The target was a Nudix hydrolase domain-containing protein.

Target sequence: MSKDIIFKTEEYVFSYRVAGLLVQNGKVLLQRPVGDTGYAIPGGHVALGETNEETLIREFKEEIDVDIKVDKLRWVGEIFFPWGDKPCHQICLFYDVSLTGDINIPLEGTFFGTEQLEGESFKLEFSWVDIKEIETIELYPIEAKQYLYEGLNEVKHFVYKEK

Starting nanobody, with both chains numbered sequentially: DVQLVESGGGLVNPGGSLRLSCAASGRTFSIIRTGWFRQAPGKEREFVVAIYNNDSTNDAVSLEGRFTISRDNAKNTVYLQINSLRPEDTAVYYCASNDYSPVPFFFDADAWRYWGQGTLVTVSS

Predicted complex (target, then binder):
Amino acid sequence: MSKDIIFKTEEYVFSYRVAGLLVQNGKVLLQRPVGDTGYAIPGGHVALGETNEETLIREFKEEIDVDIKVDKLRWVGEIFFPWGDKPCHQICLFYDVSLTGDINIPLEGTFFGTEQLEGESFKLEFSWVDIKEIETIELYPIEAKQYLYEGLNEVKHFVYKEK
Amino acid sequence: DVQLVESGGGLVNPGGSLRLSCAASGRTFSIIRTGWFRQAPGKEREFVVAIYNNDSTNDAVSLEGRFTISRDNAKNTVYLQINSLRPEDTAVYYCASNDYSPVPFFFDADAWRYWGQGTLVTVSS
Repeated sequence: MSKDIIFKTEEYVFSYRVAGLLVQNGKVLLQRPVGDTGYAIPGGHVALGETNEETLIREFKEEIDVDIKVDKLRWVGEIFFPWGDKPCHQICLFYDVSLTGDINIPLEGTFFGTEQLEGESFKLEFSWVDIKEIETIELYPIEAKQYLYEGLNEVKHFVYKEK
Repeated sequence: DVQLVESGGGLVNPGGSLRLSCAASGRTFSIIRTGWFRQAPGKEREFVVAIYNNDSTNDAVSLEGRFTISRDNAKNTVYLQINSLRPEDTAVYYCASNDYSPVPFFFDADAWRYWGQGTLVTVSS
């Protein structure tokens, strides 16, 4: 059993995640819990003993049954937000990813996948969002909106603090 | 702040049904989702079901659809309908809500900000 790198202390929650930037025809794939207003970039917690690439490949297969190739590292985020009554200190690495093999998902619009945690399955909504329209949606971390537009070669580092 | 008050718990026979209520007061316009958790004796709180502002719902698959959540916006009240009750459903049932986004870990009780006091459901054997 893989164990996610998430540690809850008396004062903080520490979280280590990876996310995949999957872009097709000028649209980026985003996710949210069904009914939620805020979107996030698909990914998951890195499991103890997995590399970031191994985690990303596993998460995309588990959530939407696709095979991916993990390409270039794009962003490193220090992300701070509430987790109940404690602050969460999150490290998240964002990679370009691309689809490989047979494609079993729609390449536009909205579709559903699952998140699997501790023996439970939960539905997630996936949407292809036009990058030109990214400013019209609620996406976290907020820096993602600007960075999705940029095609820079260097890795971006950012600090996001909610509030 | 937001205050949540559960009601409707009690003793029921196996196979029966029960409807729990969660009345919200305070800054209720800021709530983005409301959910139900439960805690059986000696166990951790576990996610049951949630409802979002657009009335979409998300429930734990292992509960086999026996738990249905609904909302009455006029009363600022969320309901949990529990059907086909079993002895293992005996627990304190808690209403919880959040007023911030994103909340990526909706199944994790520690990630929810506002909580009611709980209402006890006992299923006789």

All structures and binding outcomes described here were predicted, and none was measured.

## Mutant 1: F105S and D108M

In the binder's CDR3, Phe105 lay against target His45 and Trp83, while Asp108 touched Trp83 and formed a salt bridge with target Lys8. Relative to the parent, here the starting design, F105S with D108M made the predicted interaction neither stronger nor weaker. Both new residues still touched Trp83, and Met108 reached target Leu117. Gains elsewhere, including a salt bridge from binder Asp59 to target Lys123, may have offset the lost His45 and Lys8 contacts.

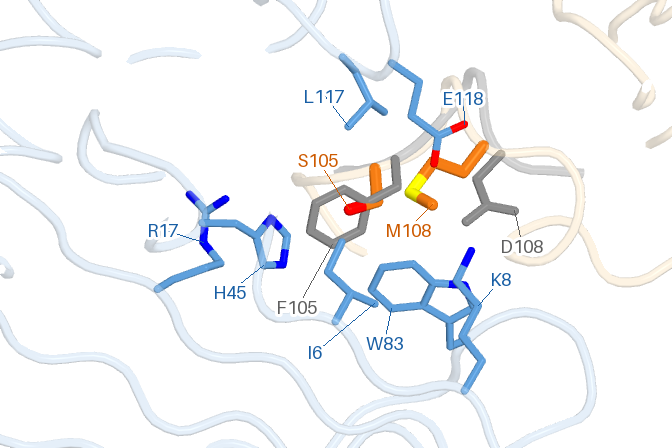
F105S and D108M, with old side chains in gray, new ones in orange, and target residues including Lys8, His45 and Trp83 in blue. Only one of the repeated predictions is pictured each time, with dashes for its possible hydrogen bonds; the discussion ignores those that don't recur across predictions.

## Mutant 2: Y100E

Binder Tyr100, in CDR3, rested on target Pro82 and hydrogen-bonded to the backbone of target Gly84. After Y100E, the predicted affinity was about the same. The glutamate kept the Pro82 contact but lost the hydrogen bond and sat near the like-charged target Glu162. A new hydrogen bond from binder Asp108 to target Trp83 perhaps compensated.

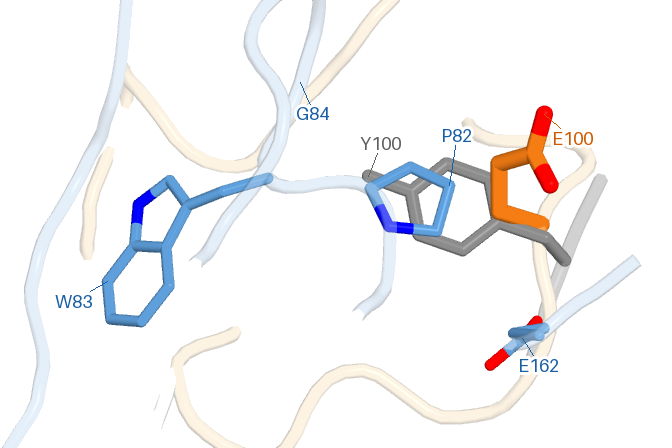
Y100E with target Pro82, Gly84 and Glu162.

## Mutant 3: S101T and F106E

In CDR3, Ser101 only grazed target Glu138, Tyr140 and Glu162, whereas Phe106 sat against target Pro33 and Phe122. S101T and F106E left modelled binding essentially as it was. Thr101 made little contact, and Glu106 kept Pro33, lost Phe122 and approached the negative charge of target Asp36. The contacts did not explain why this was tolerated.

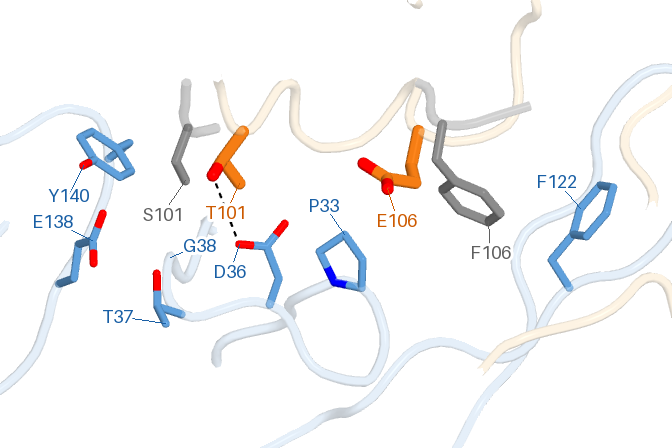
S101T and F106E with target Pro33, Asp36, Phe122 and Glu138.

## Mutant 4: F105M and F106R

These substitutions removed the binder rings touching target His45 and Trp83 (Phe105) and target Pro33 and Phe122 (Phe106). Together they were a neutral change for predicted binding. Met105 kept both partners and added target Leu117, while Arg106 exchanged Phe122 for a salt bridge with target Asp36. Binder Phe107 lost Leu117, so gains and losses probably cancelled.

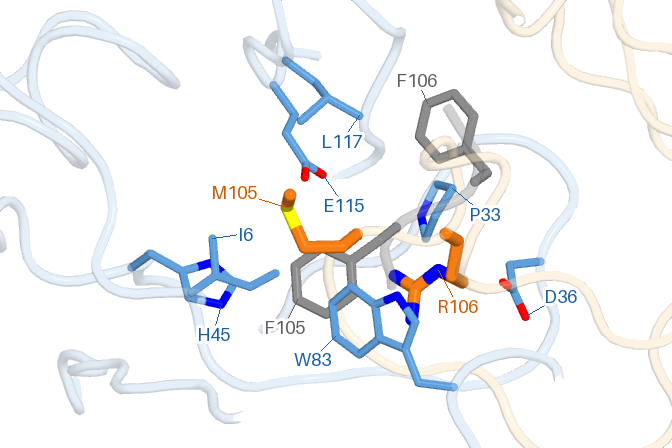
F105M and F106R with target Pro33, Asp36, His45 and Trp83.

## Mutant 5: R33I

Binder Arg33, in CDR1, made only glancing contact with target Asp36. Compared with the parent, R33I neither strengthened nor weakened the computed interaction. The isoleucine found no stable partner on the target, suggesting that this position contributed little.

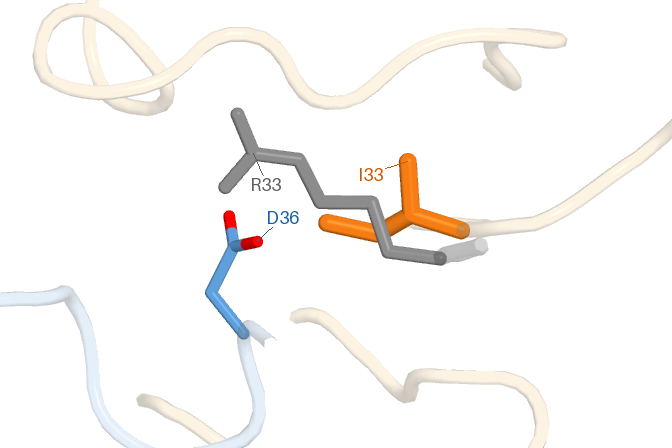
R33I with target Asp36.

## Mutant 6: N54Y and P102F

Asn54 in CDR2 brushed target Gly35, and Pro102 in CDR3 leaned on target Tyr140. After N54Y and P102F, the expected affinity was much the same. Tyr54 made no lasting contact and Phe102 simply kept Tyr140. Although contacts appeared elsewhere, neither ring found a new partner, which may be why the extra bulk bought nothing.

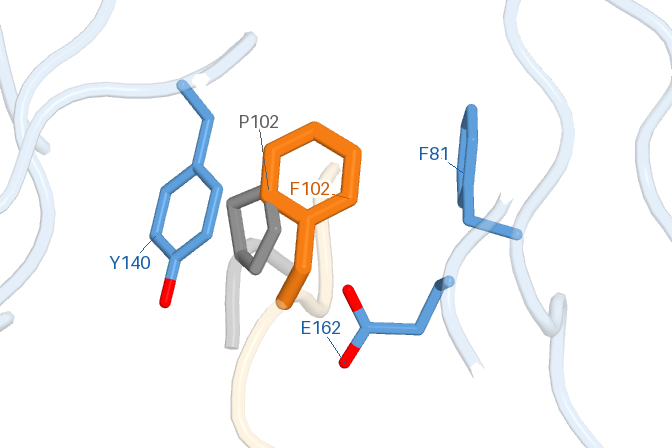
P102F with target Phe81, Tyr140 and Glu162.

## Mutant 7: F106H and D110H

Binder Phe106 contacted target Pro33 and Phe122, and Asp110, further along CDR3, formed a salt bridge with target Lys8. F106H and D110H weakened predicted binding. His106 traded Phe122 for a hydrogen bond to target Asp36. His110 still touched Lys8 and gained a backbone hydrogen bond to target Trp83, but the salt bridge was gone. Since other replacements at 106 had been tolerated, losing the charge at 110 was the likelier cause, though neither substitution was tested alone.

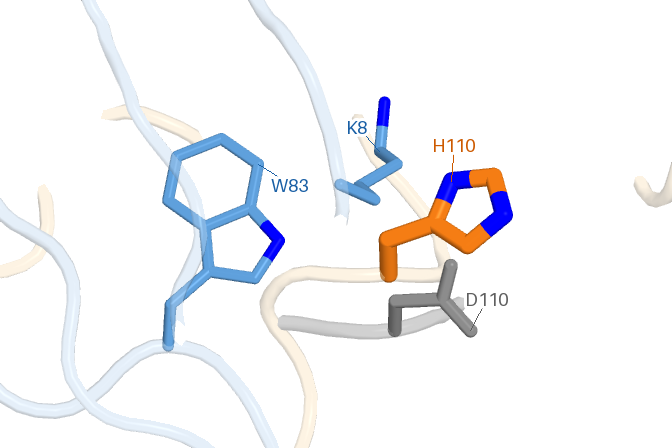
D110H with target Lys8 and Trp83.

## Mutant 8: P102R and F106L

Binder Pro102 met target Tyr140, and binder Phe106 met target Pro33 and Phe122. Introduced together, P102R and F106L were neutral for modelled binding. Arg102 kept Tyr140, reached target Phe81 and formed a salt bridge with target Glu162. Possibly balancing this, Leu106 lost Pro33 and the binder's framework Phe47 lost Phe122.

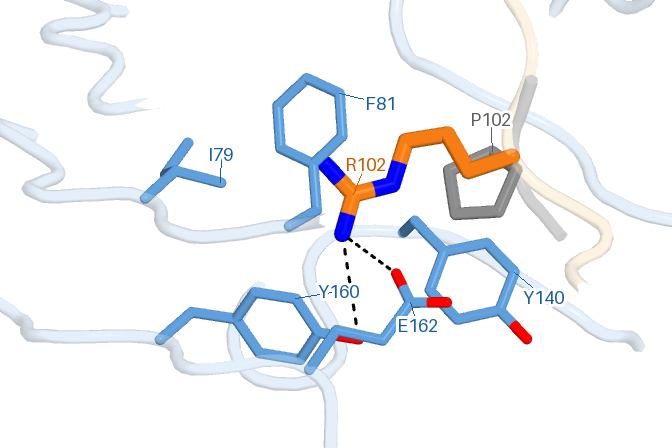
P102R with target Phe81, Tyr140 and Glu162.

## Mutant 9: Y100L and S101N

Binder Tyr100 engaged target Pro82 and Gly84, while its neighbour Ser101 skimmed target Glu138, Tyr140 and Glu162. Y100L with S101N made the predicted interaction no stronger or weaker than the parent's. Leucine kept Pro82 without the Gly84 hydrogen bond, again suggesting that this bond was dispensable. Asparagine, like threonine, seemed too short to engage the target from position 101.

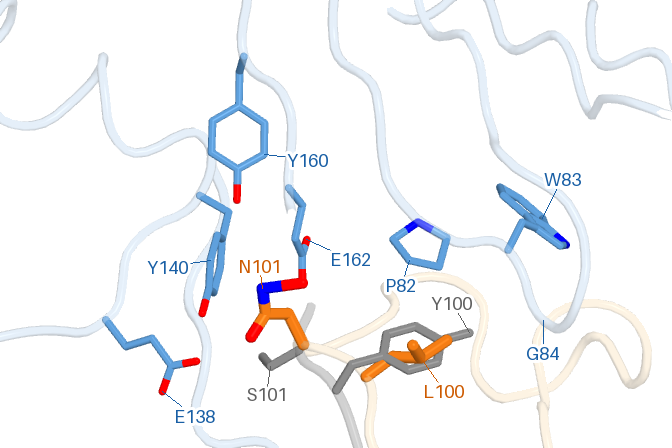
Y100L and S101N with target Pro82, Gly84, Tyr140 and Glu162.

## Mutant 10: Y52F and P102L

Tyr52 in CDR2 lay over target Gly35 and Asp36, and binder Pro102 touched target Tyr140. After Y52F and P102L, the computed affinity was about the same. Phe52 preserved both contacts, implying that the ring sufficed, while Leu102 swapped one aromatic partner for another, leaving Tyr140 for target Phe81.

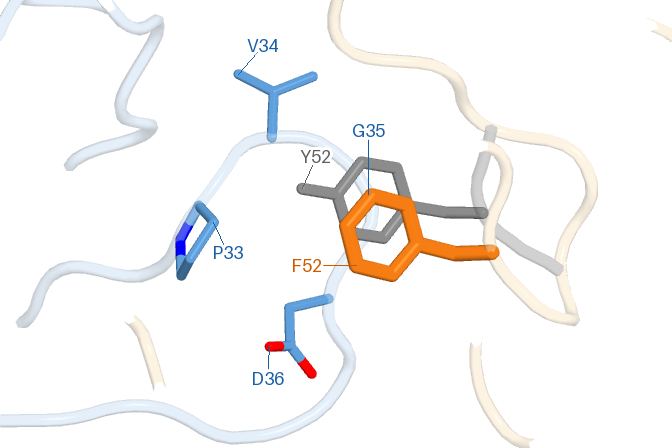
Y52F with target Pro33 through Asp36.

## Mutant 11: S101R and P104M

In CDR3, Ser101 scarcely reached target Glu138, Tyr140 and Glu162, and Pro104 had no consistent target contact. S101R and P104M strengthened predicted binding, and this mutant became the parent.

Arg101 formed salt bridges with target Asp36 and Glu138, hydrogen-bonded to target Thr37 and lay against Tyr140. Met104 settled among target Gln31, Arg32, Pro33 and Ala40. A long cationic side chain plausibly suited the gap between the carboxylates, and flexible methionine covered surface that proline had missed. Either or both could have produced the gain.

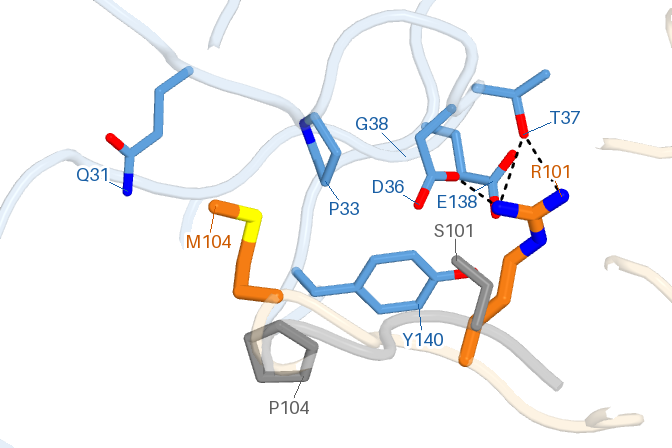
S101R and P104M with target Gln31, Pro33, Asp36 and Glu138.

## Mutant 12: S56G

Ser56 in CDR2 sat against target Gly35. Introduced into the new parent, S56G was an improvement for predicted binding and was carried forward. Gly56 hardly touched Gly35, and a backbone hydrogen bond from binder Val61 to target Glu120 disappeared, so the contacts did not explain the gain. Glycine may have let the loop adopt an easier conformation.

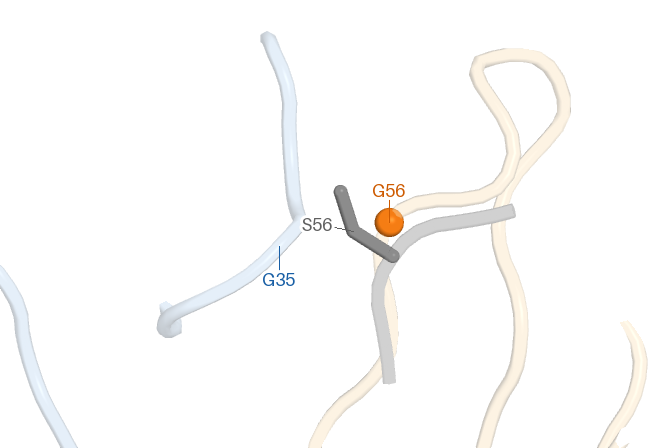
S56G with target Gly35.

## Mutant 13: F106L and F107G

Binder Phe106 touched target Pro33 and Phe122, and the adjacent Phe107 spanned target Glu115, Leu117 and Phe122. Relative to the parent, F106L with F107G made the modelled interaction stronger, and both were kept.

Leu106 retained both partners, whereas Gly107 only brushed target Ser121 and Phe122. Binder Asn58 gained packing against target Lys123, and binder Ser62 lost its hydrogen bond to target Glu120. Less bulk may have let the binder seat better, though the contacts offered no clear reason. F106L had been neutral alongside P102R, but that different background could not isolate the glycine's effect.

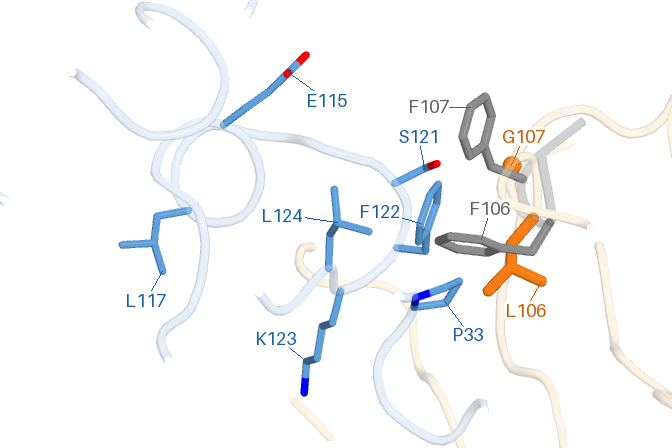
F106L and F107G with target Pro33, Leu117, Phe122 and Lys123.

## Mutant 14: Y52F

Binder Tyr52 still covered target Gly35 and Asp36. After Y52F alone, the predicted affinity was essentially unchanged, and the parent kept its tyrosine. Phenylalanine held the same contacts and binder Asn54 gained one with target Thr37, so the hydroxyl appeared unimportant.

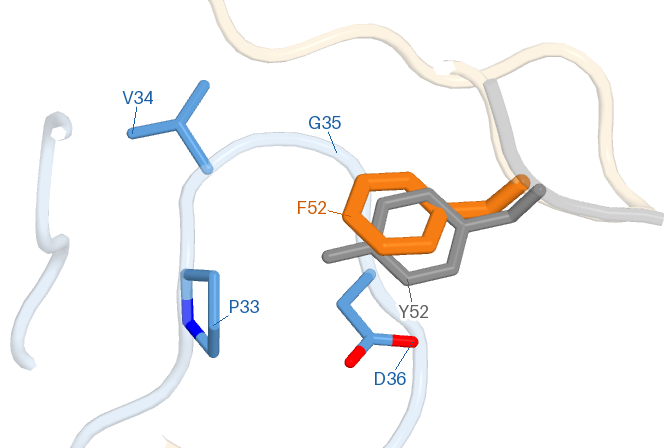
Y52F with target Val34, Gly35 and Asp36.

## Mutant 15: Y52F and R113K

Y52F, over target Gly35 and Asp36, was next paired with R113K in CDR3, where arginine touched target Gly84 and hydrogen-bonded to its backbone. The pair left computed binding about where it was and was not kept. Phe52 behaved as before, and Lys113 touched Gly84 without the hydrogen bond, which presumably contributed little.

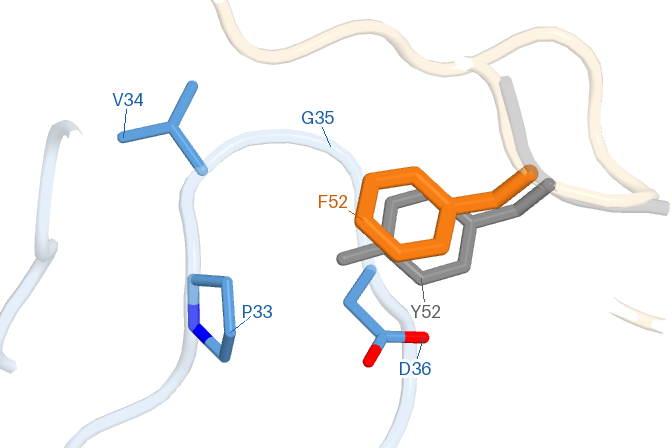
Y52F with the target's Pro33 to Asp36 segment.

## Mutant 16: G56S and D108W

Binder Gly56 lightly touched target Gly35, while binder Asp108 paired with target Lys8 and rested on target Trp83. G56S with D108W was a large setback for predicted binding. Ser56 regained closer contact with Gly35, but Trp108 lay against target Pro33, Leu117 and Phe122, and the binder shifted. Its Met104 lost target Gln31, Arg32 and Pro33, and its Glu46 approached the like-charged target Glu120.

Methionine at 108 had been tolerated in mutant 1 without the salt bridge, so tryptophan's bulk was the likelier source of the shift. However, G56S also reversed a favorable substitution and may have shared the blame.

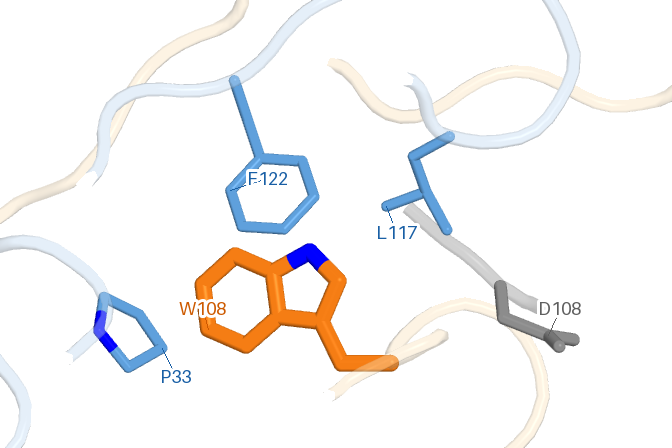
D108W with target Pro33, Leu117 and Phe122, the old binder laid onto the new pose.

## What the predictions favored

The best design was mutant 13, which carried S56G, S101R, P104M, F106L and F107G. It was predicted to bind far better than the starting nanobody, with a confidently modelled interface.

Final sequence: DVQLVESGGGLVNPGGSLRLSCAASGRTFSIIRTGWFRQAPGKEREFVVAIYNNDGTNDAVSLEGRFTISRDNAKNTVYLQINSLRPEDTAVYYCASNDYRPVMFLGDADAWRYWGQGTLVTVSS

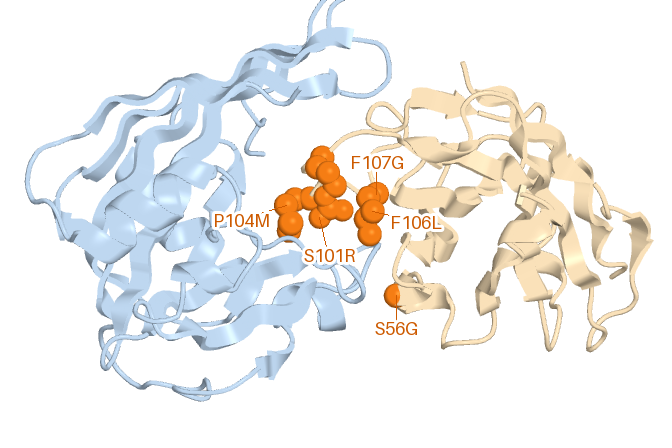
The final complex, with the target in pale blue, the binder in pale orange and side chains that differ from the start as orange spheres.

CDR3 carried most of the interface. The predictions favored long side chains at previously idle positions, tested as a pair: arginine at 101 between target Asp36 and Glu138, and methionine at 104 against target Gln31 to Pro33. They also favored less bulk, with glycine at 56 and the combination of leucine at 106 and glycine at 107.

The best design retained aspartates at 108 and 110 facing target Lys8, Phe105 against target Phe81 and Trp83, and an aromatic ring at 52 over target Gly35 and Asp36. Binder Phe47, Asn58, Asp59 and Val61 engaged the target's Ser121 to Lys123 loop but were never varied. Binder positions 33, 54, 100, 102, 105 and 113 tolerated the substitutions tried, without benefit.

The predictions argued against a bulky aromatic at 108 and against giving up the acid at 110, although both inferences came from double mutants. Adding a salt bridge did not reliably help, since those from arginine at 102 or 106 came with lost packing and no predicted gain.